User: The target is a DUF86 domain-containing protein from Paraburkholderia.

Target sequence: MRKKDLRTVDYVEHMLEAIRRIFEYTATLSWAQFEATSIVIDAVVRNFEVIGEAARNVMLEDPEFVAAHPEIPWQTVYGTRNRISHGYYAINTEVIWQTIQHDLHELQSALLQLKP

Starting nanobody, numbered sequentially: EVQLVESGGGLVQAGGSLRLFCAASGFTFRGYAMAWLRQAPGKRREWVADIGFLGRTRYADSVKDRFTISRDNAKNTVSLQMNSLKPEDTAIYFCARRLLLVIYGSGDIDEDYDYWGQGTQVTVSS

Predicted complex (target, then binder):
Amino acid sequence: MRKKDLRTVDYVEHMLEAIRRIFEYTATLSWAQFEATSIVIDAVVRNFEVIGEAARNVMLEDPEFVAAHPEIPWQTVYGTRNRISHGYYAINTEVIWQTIQHDLHELQSALLQLKP
Amino acid sequence: EVQLVESGGGLVQAGGSLRLFCAASGFTFRGYAMAWLRQAPGKRREWVADIGFLGRTRYADSVKDRFTISRDNAKNTVSLQMNSLKPEDTAIYFCARRLLLVIYGSGDIDEDYDYWGQGTQVTVSS
């Protein structure tokens, strides 16, 4: 077992935990409630940043794993982190909500399939 | 380099059907969400449908139940089956690669996509 295999497992677990927290924070909210609740929006954004950073670390430290798992949108998740880091932040709550309702479920499902 | 090439557009009478295709190359297609957008003359570009990297689909209300988006990861293609076409469906249809987890932006829909095809014309006559 390579030492980077342990770090890759940790990064994937960080992504899954962040997704779980996002679903926990939003599970009982309607769109209108989510849009009105800045504390939850801020918590969701924080966890998206965790997901992006973990994906970046896998891409940098374990490119063989990335190449073996093309079903995971590594580049797109990493690109999202970059935009947060480089721009004026105008949060688009509708896009965040759509991501939670659709894309994040697919990402979670794909990451769960990575179990040894 | 990333390339998206649309085909299958044309002239069709109202009530008719068309199937659009988008051939993708230069990236690992199966890991990306894809979308169809359209732009009618004199109007802003609008979202039509998208499909997630695991096949989850969404549709604009104006095309729901008439259009079907699908993907073929073996052929690196996205398709849009368009049934019961109306004159208001007349537009240039674009295939685009959708970014995931877009949190920040100016509100311009074009910022949700990083690569675009050149578009294919669909004209629906009454």

Model: All structures and binding effects discussed here are computed predictions, not experimental measurements.

User: What does L100A/I103V/E111N do to the binder's CDR3?

Model: L100 rests on target P73, T76 and D103, I103 on target V45 and F48, and E111 forms a salt bridge with target R83. The mutant is a far poorer predicted binder, with no reliable pose. Lost hydrophobic bulk, lost charge or both may be responsible.

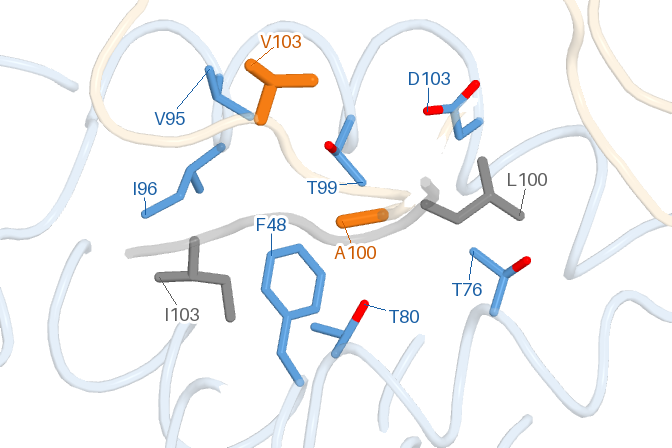
I103V and L100A overlaid on the earlier pose near target F48 and T76, with old side chains gray, new ones orange and target residues blue. Here and below, any dashes link polar atoms that lie close in one sampled model; the text goes by what most predictions agree on, which may be fewer bonds.

User: What about R58N/L101Q?

Model: In CDR2, R58 hydrogen-bonds to target Q98, while CDR3's L101 nestles against target F48, I51 and V77. This too is a far poorer predicted binder, and its placement is uncertain. Polar glutamine probably suits that hydrophobic patch badly, though R58N may contribute.

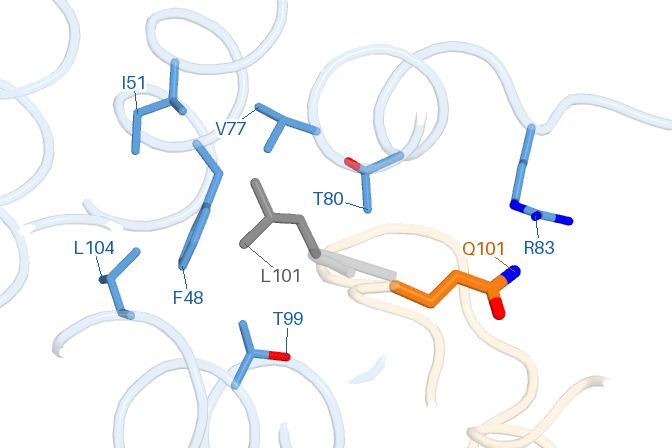
L101Q among target F48, I51 and V77.

User: And T28G/R58Y/E111Q?

Model: CDR1's T28 touches target P70, R58 meets target Q98 and H102, and E111 pairs with target R83. The result is a much poorer predicted binder that docks unconvincingly, perhaps because two charged contacts change together.

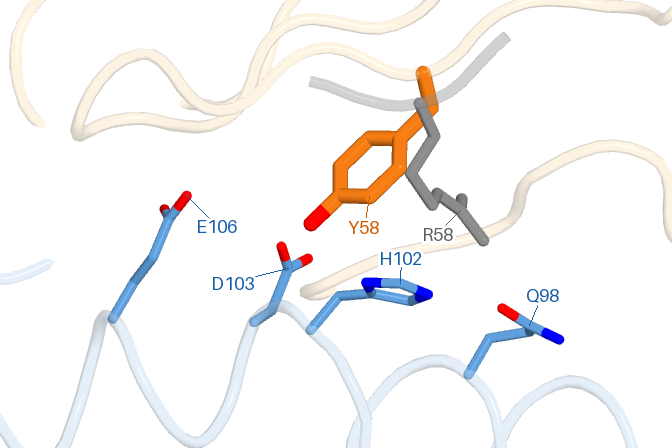
R58Y near target Q98 and H102.

User: How does R56E/Y104E fare?

Model: R56 lies against target H102 and E106, and Y104 against target Y89 and I91. The pair makes a far poorer predicted binder, without a dependable pose. One glutamate may repel target E106, while the other sacrifices aromatic packing.

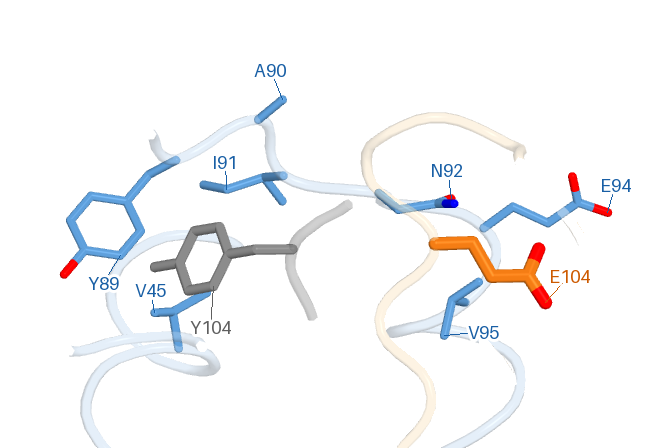
Y104E overlaid on the earlier pose near target Y89 and I91.

User: What happens with D112Q?

Model: D112, in CDR3, only grazes target V95. The mutant is a better predicted binder and replaces the starting design as the template. Q112 settles against target V95, plausibly because a neutral amide tolerates a hydrophobic neighbor better than a carboxylate does. Binder R56 also gains contact with target H105, and binder Y104 with target R83.

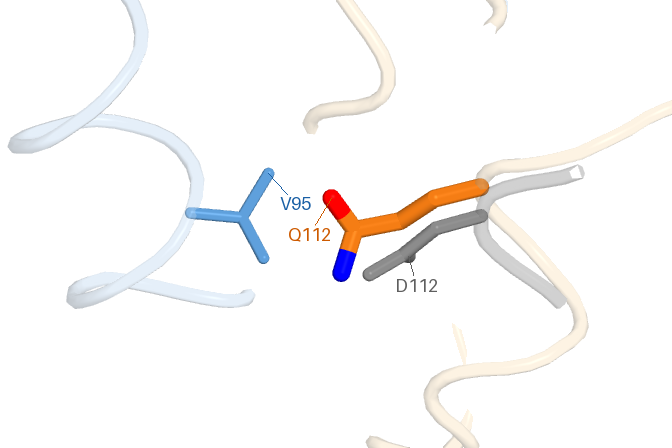
D112Q beside target V95.

User: What about G55K/Y104L?

Model: G55's backbone bonds to target E106, while Y104 now hydrogen-bonds to target E49 and leans on R83 and I91. This is a poorer predicted binder than the template. K55 keeps the backbone bond, and L104 touches target I84 and I91. Losing tyrosine's ring and hydroxyl may be the cost, but lysine's effect is not separated.

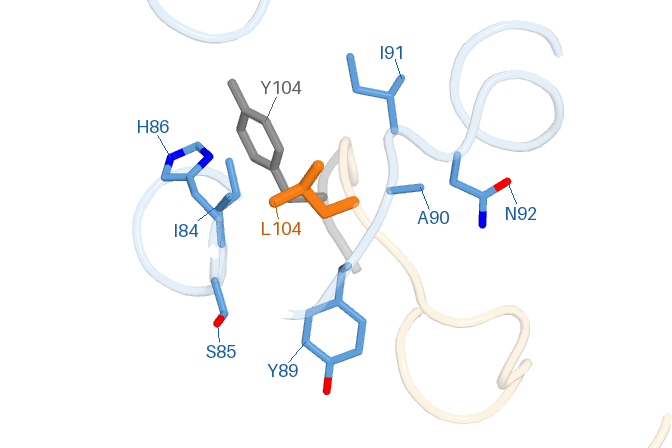
Y104L near target I84 and I91.

User: And L54N/R58Q?

Model: Within CDR2, L54 contacts target E106, and R58 target Q98 and H102. Together they give a far poorer predicted binder. N54 adds a hydrogen bond to target E106, Q58 bonds to target H102 instead of Q98, and binder R30 loses its salt bridge to target E71. The new bonds apparently cannot replace what leucine and arginine supply.

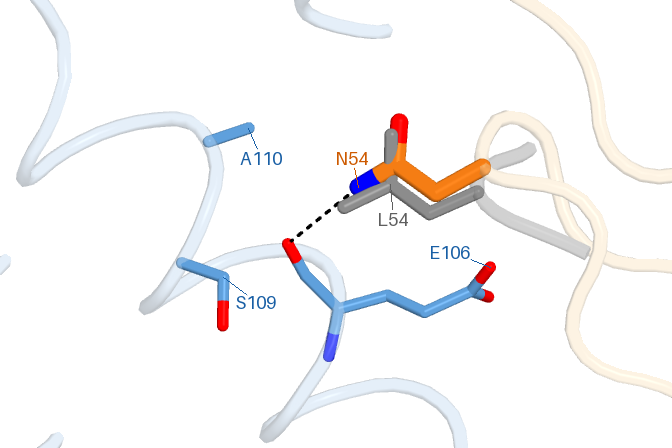
L54N near target E106, S109 and A110.

User: How about F53Y/L100N/Y104L?

Model: F53 fits among target P73, E106, L107 and A110, L100 meets target P73 and D103, and Y104 target E49, R83 and I91. A far poorer predicted binder results, with no trustworthy pose. Added polarity around target P73 may disrupt hydrophobic packing.

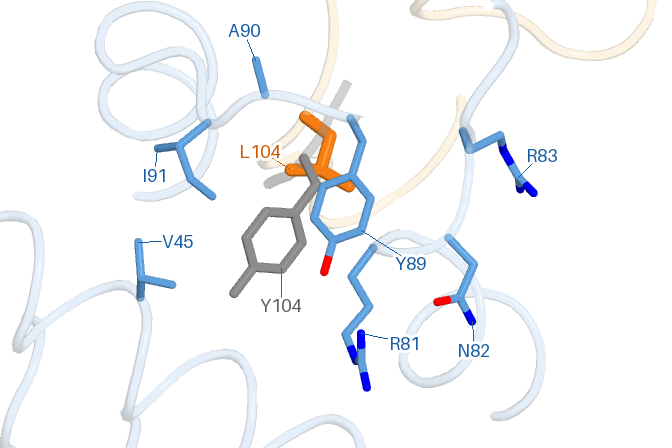
Y104L near target R83, Y89 and I91.

User: What does F53Y/G55H/L100V give?

Model: F53 and L100 share target P73, and G55 bonds to target E106. It is a much poorer predicted binder. Y53 bonds to target L107's backbone but stops packing against L107 and A110. H55 keeps its backbone bond, and V100 shifts to target T76 and T80. The hydroxyl or the shorter valine may unsettle the fit.

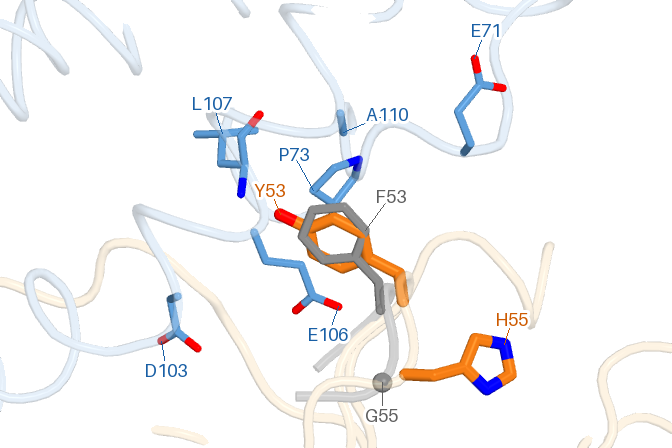
F53Y and G55H near target P73, E106 and L107.

User: And Y104E alone?

Model: The tyrosine contacts target E49, R83 and I91. Replacing it yields a poorer predicted binder. Glutamate merely brushes target I84, Y88, A90 and N92, suggesting that the ring provides packing a flexible, charged side chain cannot.

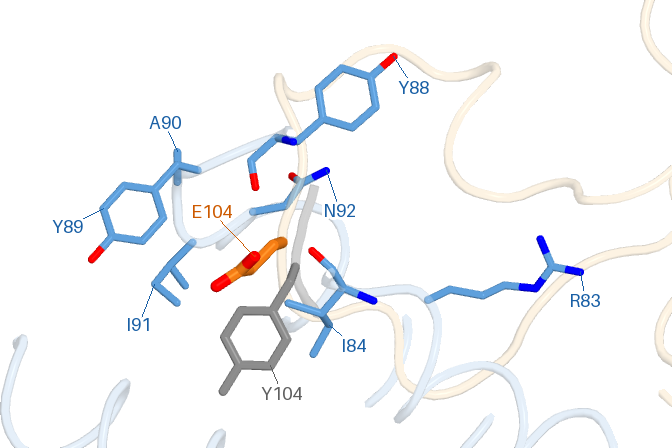
Y104E near target I84, Y88, A90 and N92.

User: What about G52R/R58S/Y104G?

Model: G52 skims target E106, R58 reaches target Q98 and H102, and Y104 covers target R83 and I91. The mutant is a far poorer predicted binder and cannot be placed reliably. It removes two large contacting side chains, and the new arginine may crowd CDR2.

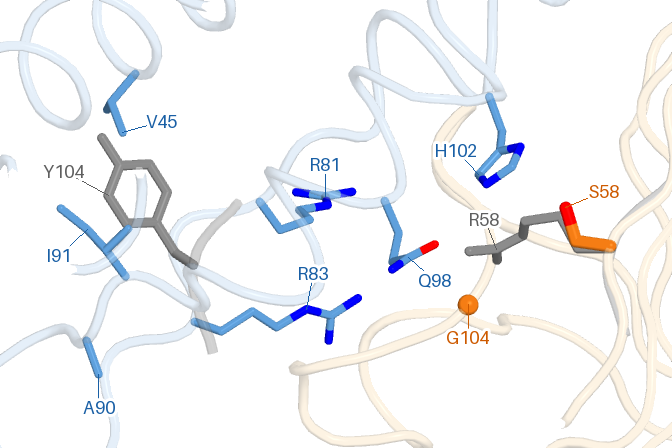
Y104G and R58S overlaid on the earlier pose near target R83, I91, Q98 and H102.

User: How does F53V/L54N/G105L do?

Model: F53 and L54 sit around target E106, and G105 bonds backbone to backbone with target A90. This makes a far poorer predicted binder, with an unresolved pose. Reduced hydrophobic surface in CDR2 is one plausible cause.

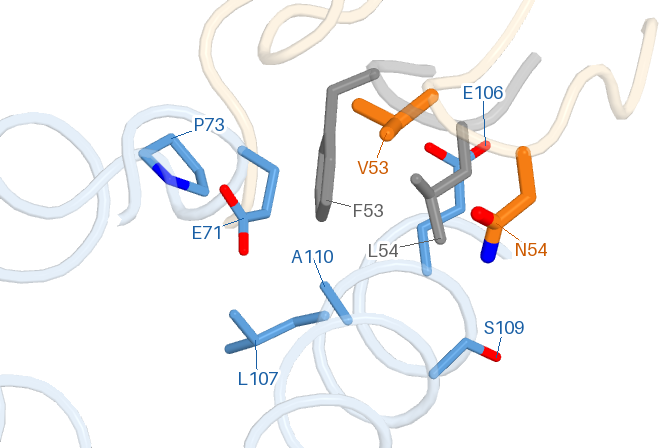
F53V and L54N near target P73, E106 and A110.

User: And G105L by itself?

Model: The glycine offers just that bond to target A90. The mutant is about as good a predicted binder as the template, which stays unchanged. Leucine keeps the bond and touches target N92. This tolerance points to the CDR2 substitutions as the previous mutant's likely problem.

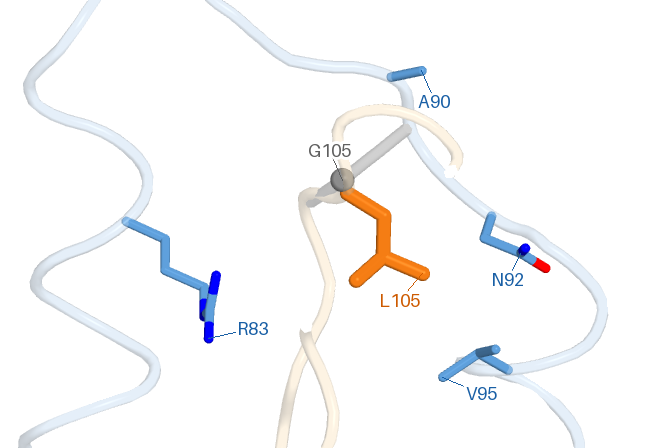
G105L beside target A90 and N92.

User: What about L99H/L100N/I103M?

Model: L99 touches target T76, and L100 target P73 and D103. I103 contacts target V45, F48, T80 and I96, with a backbone bond to N92. The outcome is a far poorer predicted binder. H99 hardly reaches the target, N100 moves to target G79, and M103 to target V95, losing the backbone bond. CDR3 seems to lose its hydrophobic anchoring.

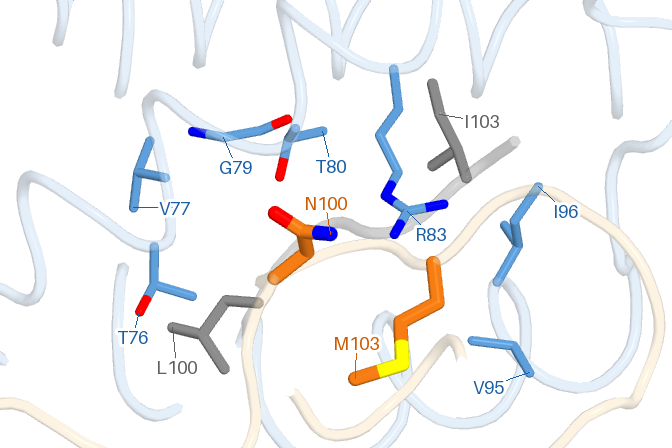
I103M and L100N near target G79 and V95.

User: What does R56T/E111D do?

Model: R56 stretches along target H102, H105 and E106 and bonds to Q101's backbone, while E111 now scarcely meets target R83. This is a better predicted binder and becomes the template. T56 keeps the backbone bond to target E106 and adds another hydrogen bond to it, whereas D111 has no stable contact. A short hydroxyl side chain may suit that carboxylate, though neither substitution is tested alone.

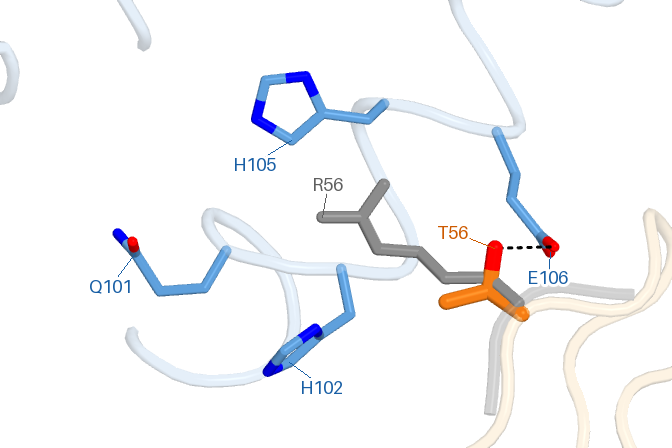
R56T near target H102 and E106.

User: And G31P/I103V/G105L?

Model: CDR1's G31 grazes target P70, E71 and P73, I103 rests on target V45 and F48, and G105 bonds to target A90. The combination is a better predicted binder, so all three join the template. P31 packs against target P73, V103 preserves isoleucine's contacts, and L105 adds target N92 and V95. Extra packing and proline's rigidity may help. G105L alone is neutral on the earlier template, so the gain may need its partners or the new background.

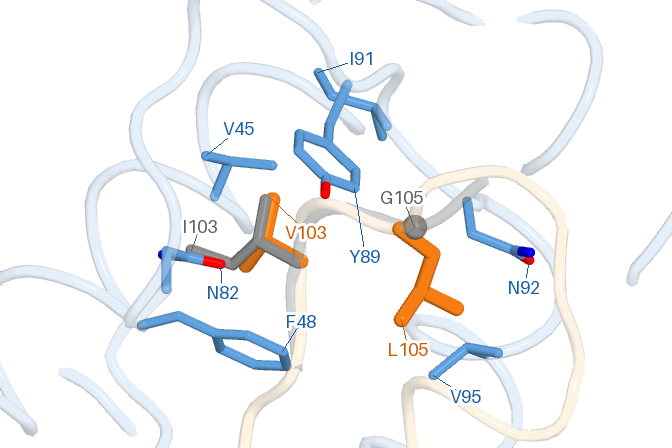
I103V and G105L near target V45, F48, N92 and V95.

User: How about L54H?

Model: L54 lies against target E106 and bonds to it through the backbone. Histidine makes a far poorer predicted binder. It retains both interactions and reaches target S109 and A110, while binder F53 loses A110. That loss also occurs in the improved R56T/E111D mutant, so the contacts do not readily explain the drop.

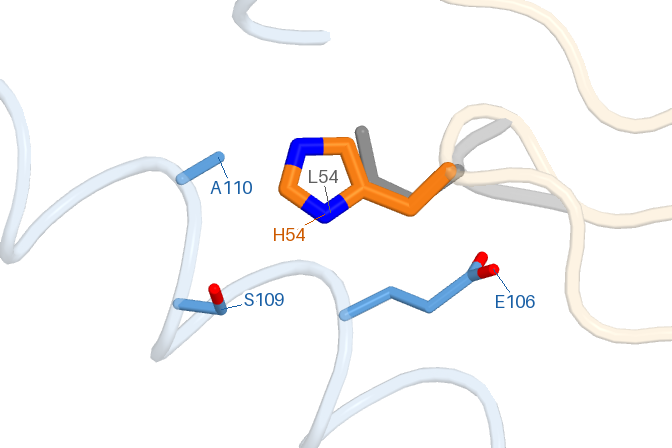
L54H near target E106, S109 and A110.

User: Which design is best overall?

Model: G31P/R56T/I103V/G105L/E111D/D112Q is a far better predicted binder than the start, with a confidently modelled interface.

Its sequence: EVQLVESGGGLVQAGGSLRLFCAASGFTFRPYAMAWLRQAPGKRREWVADIGFLGTTRYADSVKDRFTISRDNAKNTVSLQMNSLKPEDTAIYFCARRLLLVVYLSGDIDDQYDYWGQGTQVTVSS

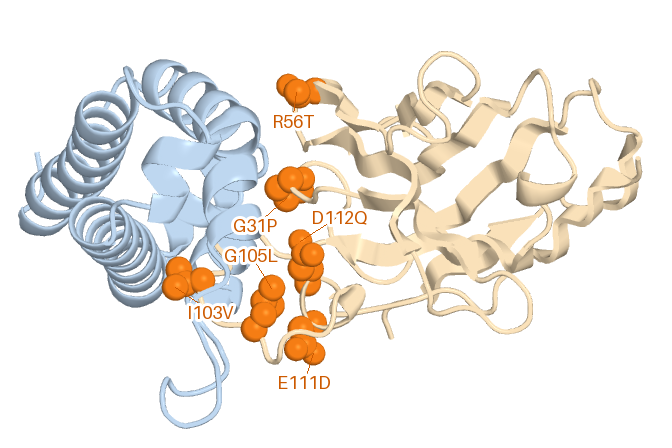
The final complex, with the target pale blue, the binder pale orange and substituted side chains as orange spheres.

User: What does this target want from a binder?

Model: The predictions favor hydrophobic anchors: binder F53 and L100 around target P73, and binder L101 with valine or isoleucine at 103 around target F48. Binder position 104 prefers tyrosine, near target I91. The backbone of binder residues 54 to 56 grips target E106, with leucine favored at 54 and threonine at 56. Binder R58 and R98 supply polar contacts to target Q98 and D103, respectively. At the edges, neutral binder Q112 suits target V95, and binder P31 and L105 fit well.

They disfavor L54H and Y104E, each tested alone. Replacing binder F53 or R58, shortening L100, or making L100 or L101 polar also looks costly, although that evidence comes only from combined substitutions.